Interviewer: The target is a KaiC-like domain-containing protein from Thermococcaceae.

Its sequence is: MLMEISEVIGKEKISVLVEYTSDDIIGPTLFAMLNKIRETYREDALIIITDFLDTLPICRYHAELIGVRTEVIDKSAIIKVGGKINSGNVLYKIPISSYPVYKTLYEETLEKVLESVDTHRGFFVNVQIGIENLMNIFEKKELIEQIHDIGEYIVTKNKDIRDLVFINVESLRNTSIEVLSLLRTIFPVVVKLMNNGRSFVVEKSVLPSLRGSVGTIW

The starting minibinder is: MRSSERIREMLRFVYEHQDAVFEIGISAREFARRLARYLGDATPEEVEELIREMERIHREYLRRKRRR

A model of the two together, with the target as the first chain:
């Protein structure tokens, strides 16, 4: 079954893990997905992006080299975690620290972003790009705690926040199969990028309508 | 690492990055309480010290911002 990539976030409060590898050209993929979400949902979707360690600016550069429009992030709400390069509408910057300090700062920052746009009547699209760069800093015990905290967030979030969490599965320093298995377990939908990021397959879904779906991104 | 060393490291980080921490608008007391959950072997006295020191750094931040 062919589907548009924007349909993967069609369900209220859905959380999606987007797995890719270093062979995928993620920049054009990211922006093509953001552009399709904007086209599909217009003002109903407010996009929040967390940029880990300058991953977003790199994605923007790659997308622009091949003619994919990138202006969508100039109207998004961007939280930087680490890094030095600002791209798009950066609202907050969080320095990298131990997991407890990072977690506390990030949770408060996200809440402040959500409050700053509290007149928004639609839903939020929470995009995270480059999270493996942060995960690679933490010891295994803290990483396991982070994954459990993500699971708690997914289950207990009150607002209609639809998550797209991009992760390069080849880049994880702690390559224990248990870590990746835990990540895949806590997300109700797992998408794998194919064909150098130009297409996708829904590898796991608790929603029957999404299972086994494939589509073209760019 | 001992809880007293972890507390010192947390406080040093907050002192060095107080603009990023307190411009977010987090309550110093609530921030310290949330951090204390990661100090499993910390005594009640050590947790209270973390709270007091975090509040002190926050007050210094506020005084500094008013001078500017």
């Amino acid at each position: 079954m062919l589907m548009e990539i924007s349909e993967v976030i069609g369900k209220e409060k859905i959380s999606v893990l987007v797995e890719y590898t270093s062979d995928d050209i993620i920049g054009p993929t990211l922006f093509a997905m953001l552009n399709k979400i904007r086209e599909t949902y217009r003002e109903d979707a407010l996009i929040i992006i967390t940029d880990f360690l300058d991953t977003l600016p790199i994605c923007r550069y790659h997308a622009e080299l091949i003619g994919v429009r990138t202006e969508v992030i100039d109207k998004s709400a961007i939280i930087k975690v680490g890094g030095k390069i600002n791209s798009g509408n950066v609202l907050y910057k969080i320095p990298i620290s131990s997991y407890p300090v990072y977690k506390t700062l990030y949770e408060e920052t996200l809440e402040k972003v959500l409050e700053s746009v509290d007149t928004h009547r639609g839903f939020f699209v929470n995009v995270q790009i480059g999270i493996e760069n942060l995960m690679n800093i933490f010891e295994k015990k803290e990483l396991i705690e982070q994954i459990h905290d993500i699971g708690e967030y997914i289950v207990t979030k009150n607002k209609d926040i639809r998550d797209l969490v991009f992760i390069n599965v080849e880049s994880l320093r702690n390559t224990s199969i248990e870590v990746l298995s835990l990540l895949r377990t806590i997300f109700p939908v797992v998408v794998k990028l194919m064909n150098n990021g130009r297409s996708f397959v829904v590898e796991k879904s608790v929603l029957p309508s999404l299972r086994g779906s494939v589509g073209t991104i760019w | 690492m001992r809880s007293s060393e972890r507390i010192r490291e947390m406080l040093r980080f907050v002192y060095e990055h107080q603009d990023a921490v307190f411009e977010i608008g987090i309550s110093a007391r609530e921030f310290a309480r949330r951090l204390a959950r990661y100090l499993g072997d910390a005594t009640p006295e050590e947790v209270e010290e973390l709270i007091r020191e975090m509040e002190r750094i926050h007050r210094e931040y506020l005084r500094r911002k008013r001078r500017r």

Designer: All the structures and binding outcomes we discuss are computed predictions, not measurements.

Interviewer: The first design makes the binder substitutions p.Arg34Tyr and p.Tyr38His, in helix 2. Arg34 rests on target Thr104 and forms a salt bridge with Glu108. Tyr38 lies against target Tyr99, Pro100, Lys103 and Glu145, with a hydrogen bond to Lys103. Does this variant still hold onto the target as well as before?

Designer: No, it is predicted to hold on less well, with no reliable placement. Losing the salt bridge or shrinking the ring could be responsible.

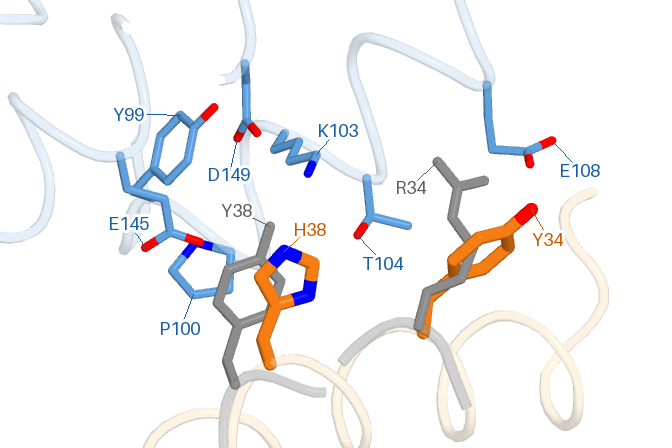
The substitutions p.Tyr38His and p.Arg34Tyr, with old side chains gray, new ones orange, and target residues including Pro100, Lys103 and Glu108 blue. Here and below, any dashes link polar atoms that lie close in one sampled model; the text follows the consensus of the predictions, so the two can differ.

Interviewer: Back on the starting binder, Val21 in helix 1 touches target Leu105. Does p.Val21Arg with p.Tyr38Gln weaken the interaction?

Designer: Yes, the predicted interaction weakens, and the binder's position is uncertain. A charge beside leucine may be unwelcome, and glutamine has no ring to lay against target Pro100.

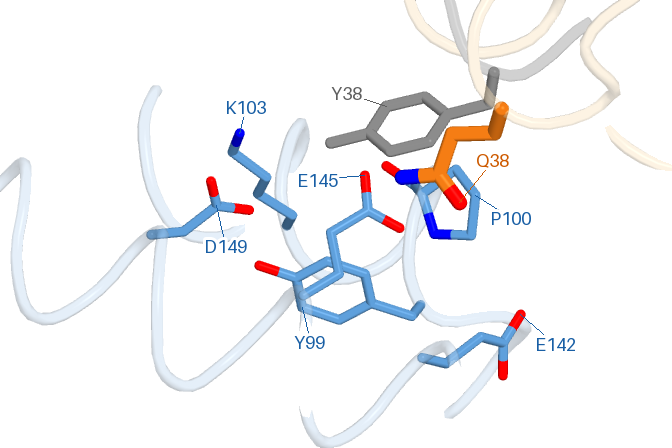
The substitution p.Tyr38Gln, overlaid on the earlier pose, near target Tyr99, Pro100 and Lys103.

Interviewer: What is your best estimate for p.Arg34Ser with p.Tyr38Ile: does it strengthen, weaken or preserve binding?

Designer: Weakens, by this estimate. No dependable complex emerges. Both side chains are shorter, so they may fail to reach the target.

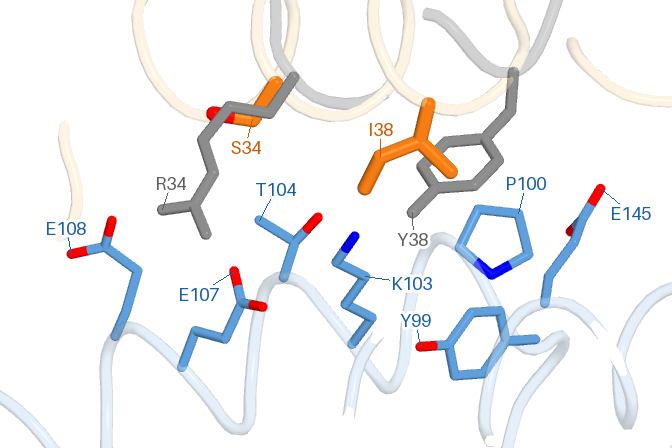
The substitutions p.Tyr38Ile and p.Arg34Ser, with target Pro100, Thr104 and Glu108.

Interviewer: Exchanging those residues gives p.Arg34Tyr with p.Tyr38Arg. Does that help or hurt?

Designer: Hurts, in the prediction, and the pose is unresolved. The composition is identical, which suggests that it matters where the ring and the charge sit.

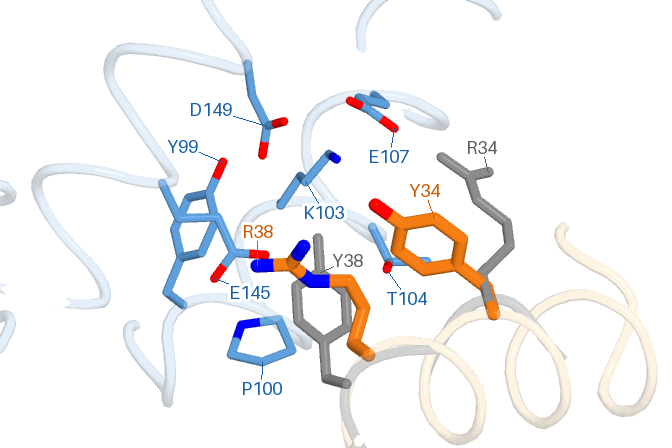
The substitutions p.Tyr38Arg and p.Arg34Tyr, overlaid on the earlier pose, near target Pro100, Thr104 and Glu107.

Interviewer: With p.Arg34Leu and p.Tyr38Phe, position 38 stays aromatic. Does this variant hold on as well as before?

Designer: No, its modelled hold is poorer, with no trustworthy contacts to read. Phenylalanine lacks tyrosine's hydrogen-bonding hydroxyl and leucine cannot form a salt bridge, so either loss might count.

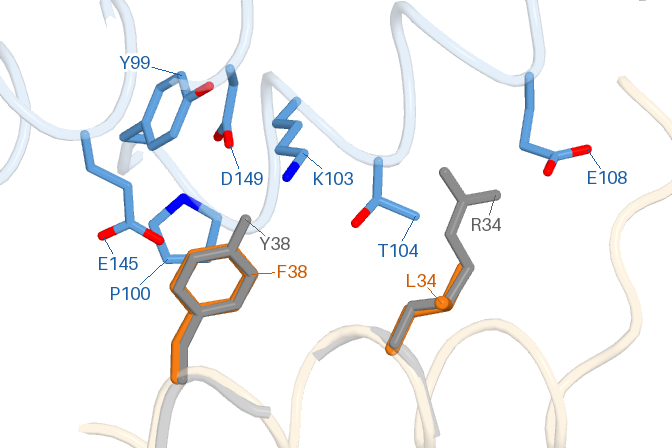
The substitutions p.Tyr38Phe and p.Arg34Leu, with target Tyr99, Lys103 and Glu108.

Interviewer: Also in helix 2, Phe31 contacts target Thr104 and Leu105, while binder Leu35 covers target Pro100 and Val101. Does p.Phe31Arg with p.Leu35Asn weaken the interaction?

Designer: Yes, it is expected to. The binder finds no convincing position, plausibly because polar side chains are costly to bury against this largely nonpolar patch.

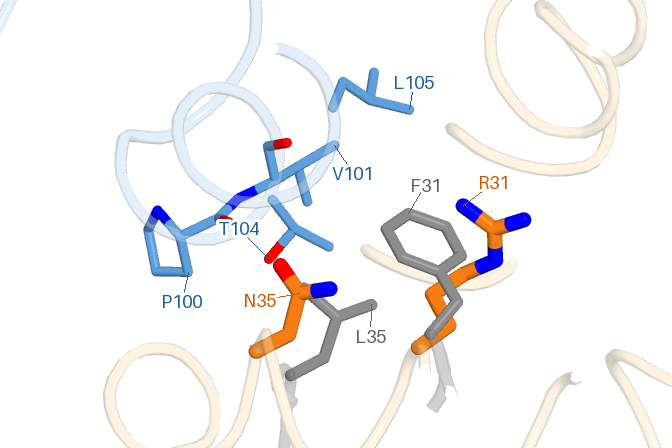
The substitutions p.Leu35Asn and p.Phe31Arg, overlaid on the earlier pose, near target Pro100, Val101, Thr104 and Leu105.

Interviewer: The binder's loop residue Ile24 leans on target Glu108, and its backbone hydrogen-bonds to target Lys112. Would you estimate that p.Ile24Ser with p.Tyr38Arg strengthens, weakens or preserves binding?

Designer: Weakens, by this estimate, so the starting sequence remains the working design. The new contacts are uncertain. Every design so far that replaces Tyr38 fares worse, though none changes it alone.

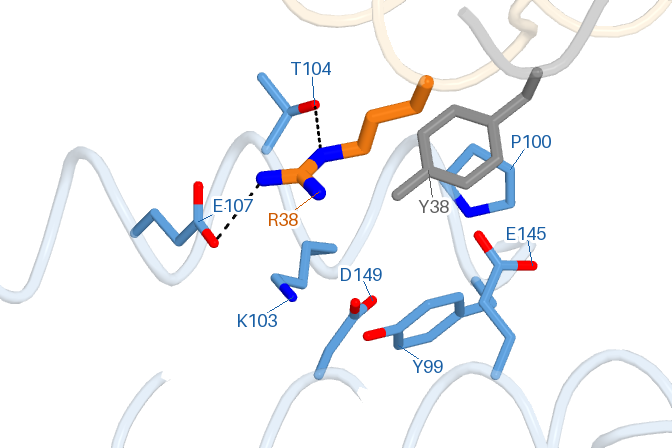
The substitution p.Tyr38Arg, with target Tyr99, Pro100 and Lys103.

Interviewer: Binder Ala28 in helix 2 and Val47 in helix 3 have no lasting contact with the target. Does p.Ala28Gly with p.Val47Ile help or hurt?

Designer: Helps, by prediction, and both enter the working design. Neither new residue engages the target steadily, while binder Val21 and Tyr38 lose contact with target Leu105 and Glu145, respectively. The contacts don't explain the gain.

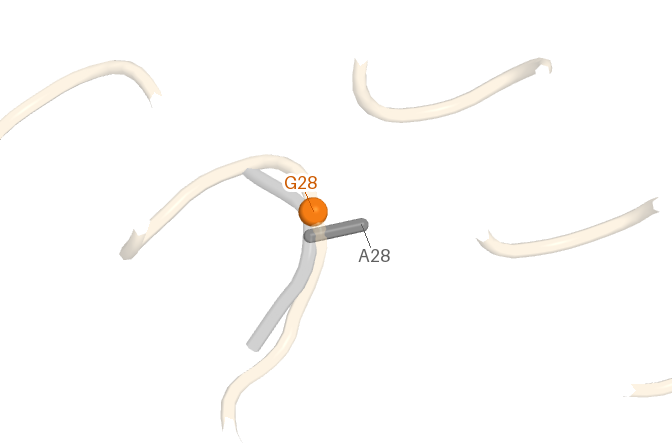
The substitution p.Ala28Gly, with no target residue close enough to draw.

Interviewer: In this working design, Met10 in helix 1 meets target Pro100 and Val101, and binder Ile24 nestles against target Tyr92, Leu105 and Glu108. Does a variant with p.Met10Phe and p.Ile24Ser hold on as well?

Designer: No, it is computed to hold on less well. Phe10 keeps methionine's partners, but Ser24 trades its packing for target Lys112, and binder Phe13 loses target Ile96. Reduced loop packing or the stiffer ring at position 10 could be the cause.

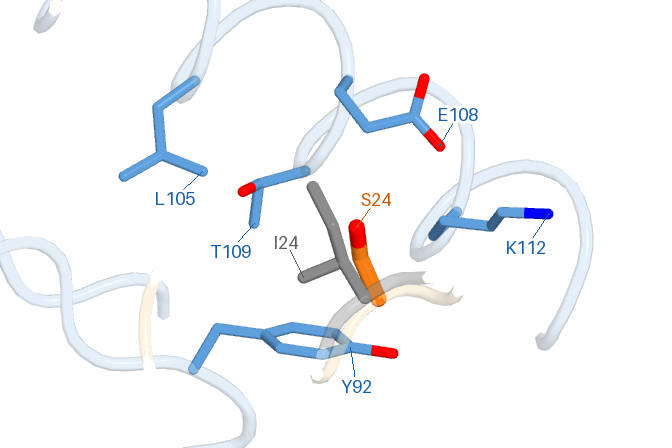
The substitution p.Ile24Ser, with target Tyr92, Leu105, Glu108 and Lys112.

Interviewer: Binder Arg34 now lies along target Thr104 and Glu108, with salt bridges to Glu108 and Glu111. Does p.Arg34Ser, together with p.Ile24Thr in the loop, weaken the interaction?

Designer: No, the predicted interaction is essentially unaffected, and the working design stays. Thr24 only grazes target Glu108, Thr109 and Lys112, while Ser34 keeps target Thr104. Those salt bridges seem dispensable here, which points toward Tyr38 in the earlier losses that changed both positions.

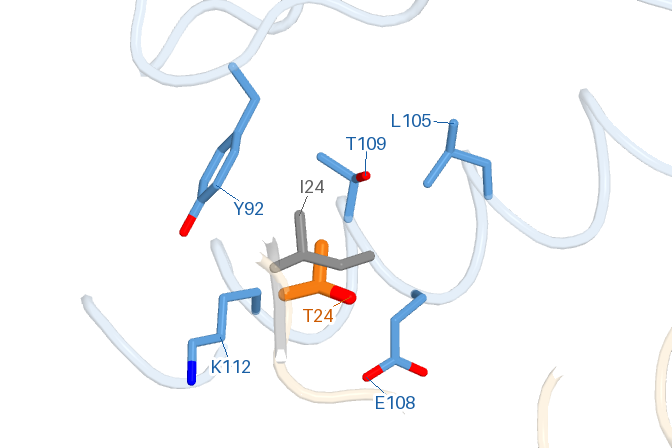
The substitution p.Ile24Thr, with target Glu108, Thr109 and Lys112.

Interviewer: In helix 1, Phe13 spans target Pro95, Ile96, Ser97 and Val101, and binder Ala20 also touches Pro95. Does p.Phe13Trp with p.Ala20Leu strengthen, weaken or preserve binding, by your estimate?

Designer: Weakens, by this estimate. Trp13 keeps all those partners but Ile96, and Leu20 still meets Pro95. Binder Val21 regains target Leu105, while binder Met10 loses target Val101. The added bulk may keep helix 1 from settling against this target loop.

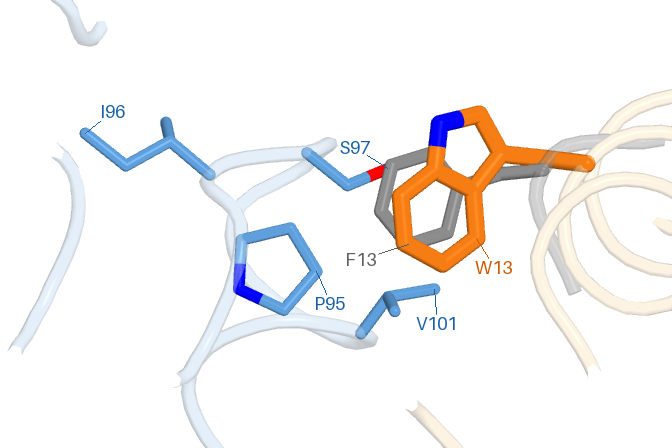
The substitution p.Phe13Trp, with target Pro95, Ile96, Ser97 and Val101.

Interviewer: Binder Arg6 in helix 1 just brushes target Pro100, and binder Phe31 still sits on target Thr104 and Leu105. Does p.Arg6His with p.Phe31Ser help or hurt?

Designer: Hurts badly, in the prediction, leaving no credible pose. As with arginine earlier, a polar residue at position 31 may undermine nonpolar packing, though losing Arg6 could contribute.

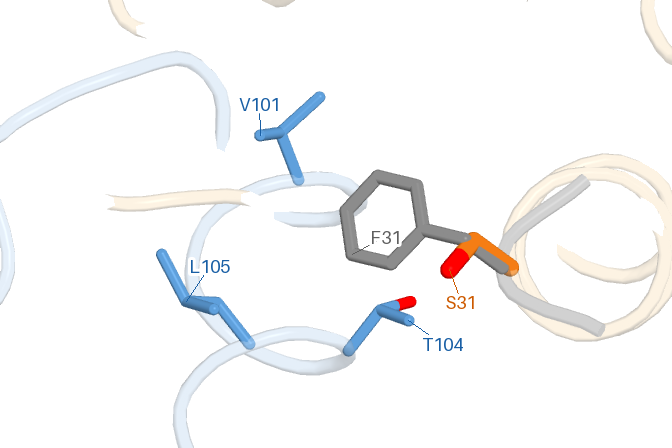
The substitution p.Phe31Ser, overlaid on the earlier pose, near target Val101, Thr104 and Leu105.

Interviewer: Binder His17 in helix 1 rests on target Pro95. Tyr38 contacts target Tyr99, Pro100 and Lys103, and now hydrogen-bonds to Asp149. With p.His17Met and p.Tyr38Ile, does the binder hold on as well?

Designer: No, it is predicted to hold on far less well, and it cannot be placed reliably. Each substitution removes a ring from beside a target proline, and isoleucine's side chain cannot hydrogen-bond. Any of these losses may matter.

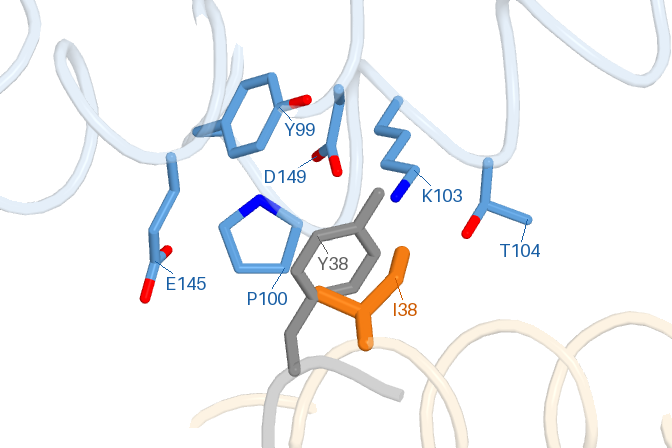
The substitution p.Tyr38Ile, with target Tyr99, Pro100 and Asp149.

Interviewer: On this working design, does the exchange of p.Arg34Tyr and p.Tyr38Arg weaken the interaction?

Designer: Yes, the modelled interaction weakens again. Tyr34 touches target Thr104 and Glu108 without salt bridges. Arg38 keeps target Pro100 and Lys103 and pairs with Glu107, but gives up Tyr99 and the bond to Asp149. The new charge pair apparently cannot compensate.

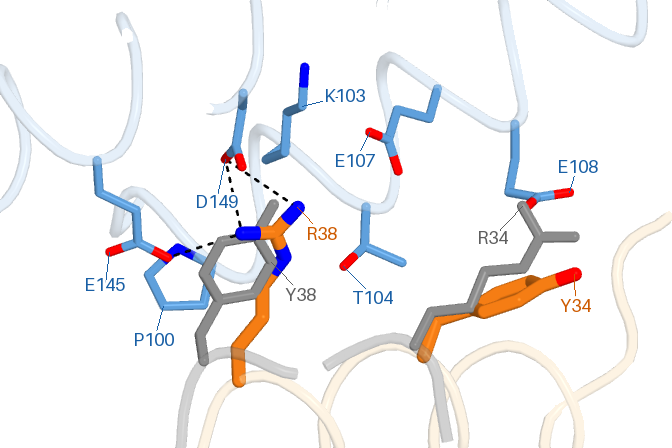
The substitutions p.Tyr38Arg and p.Arg34Tyr, with target Lys103, Thr104, Glu107 and Glu108.

Interviewer: Binder Gln18 in helix 1 has no consistent target partner, whereas Phe31 has Thr104 and Leu105. What is your estimate for p.Gln18Ile with p.Phe31Ile: stronger, weaker or preserved binding?

Designer: Stronger, by this estimate, and both join the working design. Ile18 has no regular partner either, and Ile31 only skims target Thr104. Binder Val21 recovers target Leu105 and binder Arg34 gains a salt bridge to target Glu107, while binder Ile24 loses target Tyr92 and Glu108. A smaller nonpolar residue at 31 may let the helices settle differently, but its effect isn't isolated.

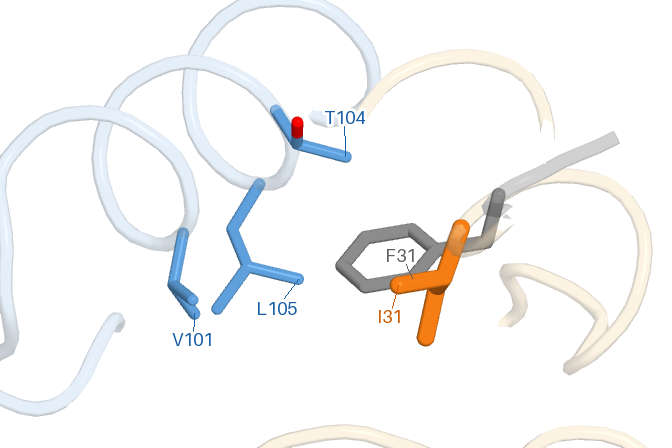
The substitution p.Phe31Ile, with target Val101, Thr104 and Leu105.

Interviewer: Binder Phe13 still covers target Pro95, Ile96, Ser97 and Val101, and Ile31 has that light touch on Thr104. Does p.Phe13Ala with p.Ile31Val help or hurt?

Designer: Helps, according to the prediction, so both are carried forward. Ala13 keeps only Val101, and Val31 still grazes Thr104. Binder Val14 picks up target Val101 as binder Met10 releases it, and Ile24 trades target Leu105 for Tyr92 and Glu108. Less bulk may allow a better fit, consistent with the poorer tryptophan design.

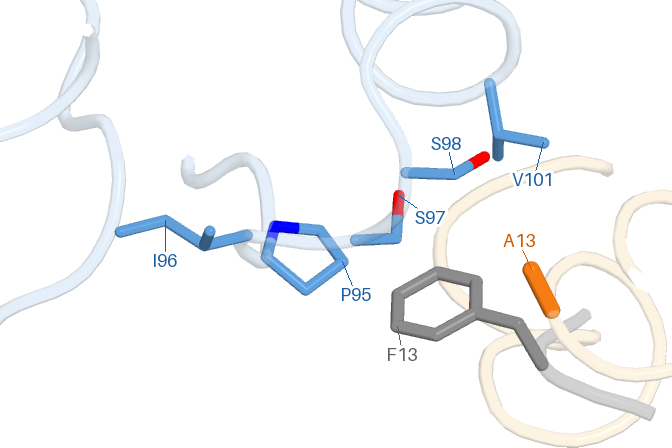
The substitution p.Phe13Ala, with target Pro95, Ile96, Ser97 and Val101.

Interviewer: Binder Arg6 now forms salt bridges with target Glu142 and Glu145, near the like-charged Lys141. Tyr38 meets target Tyr99, Pro100, Glu145 and Asp149, hydrogen-bonding to that aspartate. Does a variant with p.Arg6Gly and p.Tyr38Val hold on as well?

Designer: No, its predicted hold is far weaker, with no settled pose, and the working design stays. The pair probably strips away both ways in which these positions engage the acidic patch, and glycine may also loosen helix 1.

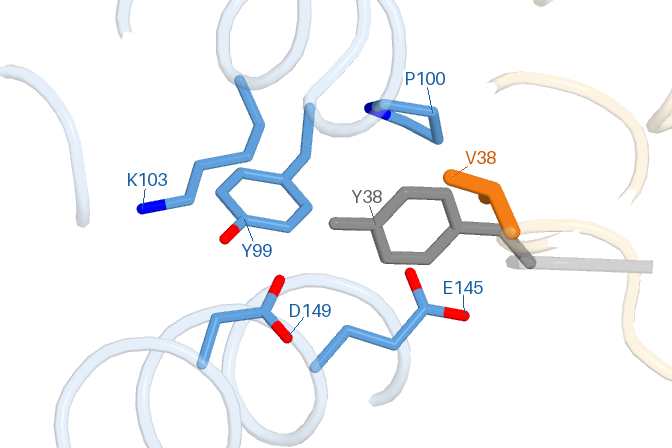
The substitution p.Tyr38Val, overlaid on the earlier pose, near target Tyr99, Pro100, Glu145 and Asp149.

Interviewer: Which design is best overall?

Designer: The one carrying p.Phe13Ala, p.Gln18Ile, p.Ala28Gly, p.Phe31Val and p.Val47Ile relative to the start. It is predicted to bind far better than the starting design, with a confidently modelled interface.

Its sequence is: MRSSERIREMLRAVYEHIDAVFEIGISGREVARRLARYLGDATPEEIEELIREMERIHREYLRRKRRR

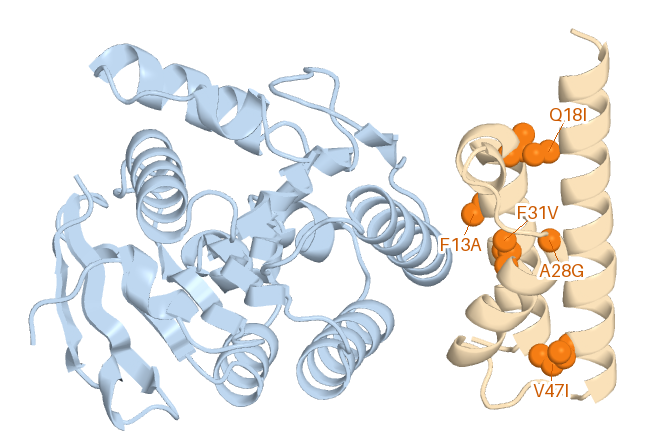
The whole final complex, with the target pale blue, the binder pale orange, and side chains that differ from the start as orange spheres.

Interviewer: What does this target want from a binder?

Designer: The predictions favor mostly nonpolar cover for target Pro95, Pro100, Val101 and Leu105, supplied by binder Met10, Ala13, Val14, His17, Ala20, Val21 and Leu35. In the binder's loop, Ile24 and Ile26 lie against target Glu108, with Ile24 also reaching target Tyr92.

Around that patch, arginines meet acidic residues. Binder Arg6 pairs with target Glu142 and Glu145, binder Arg34 with target Glu107 and Glu108, and binder Arg37 with target Glu107, Asp149 and Glu152, although Arg34 appears replaceable in one design.

The predictions also favor alanine at binder position 13, a compact nonpolar side chain at 31, and tyrosine at 38, which offers a ring for target Tyr99 and Pro100 and a hydroxyl for Asp149. They disfavor replacing that tyrosine, putting polar residues at 31 and 35, and enlarging 13 and 20 together. Since the substitutions all come in pairs, each preference for a single position remains an inference.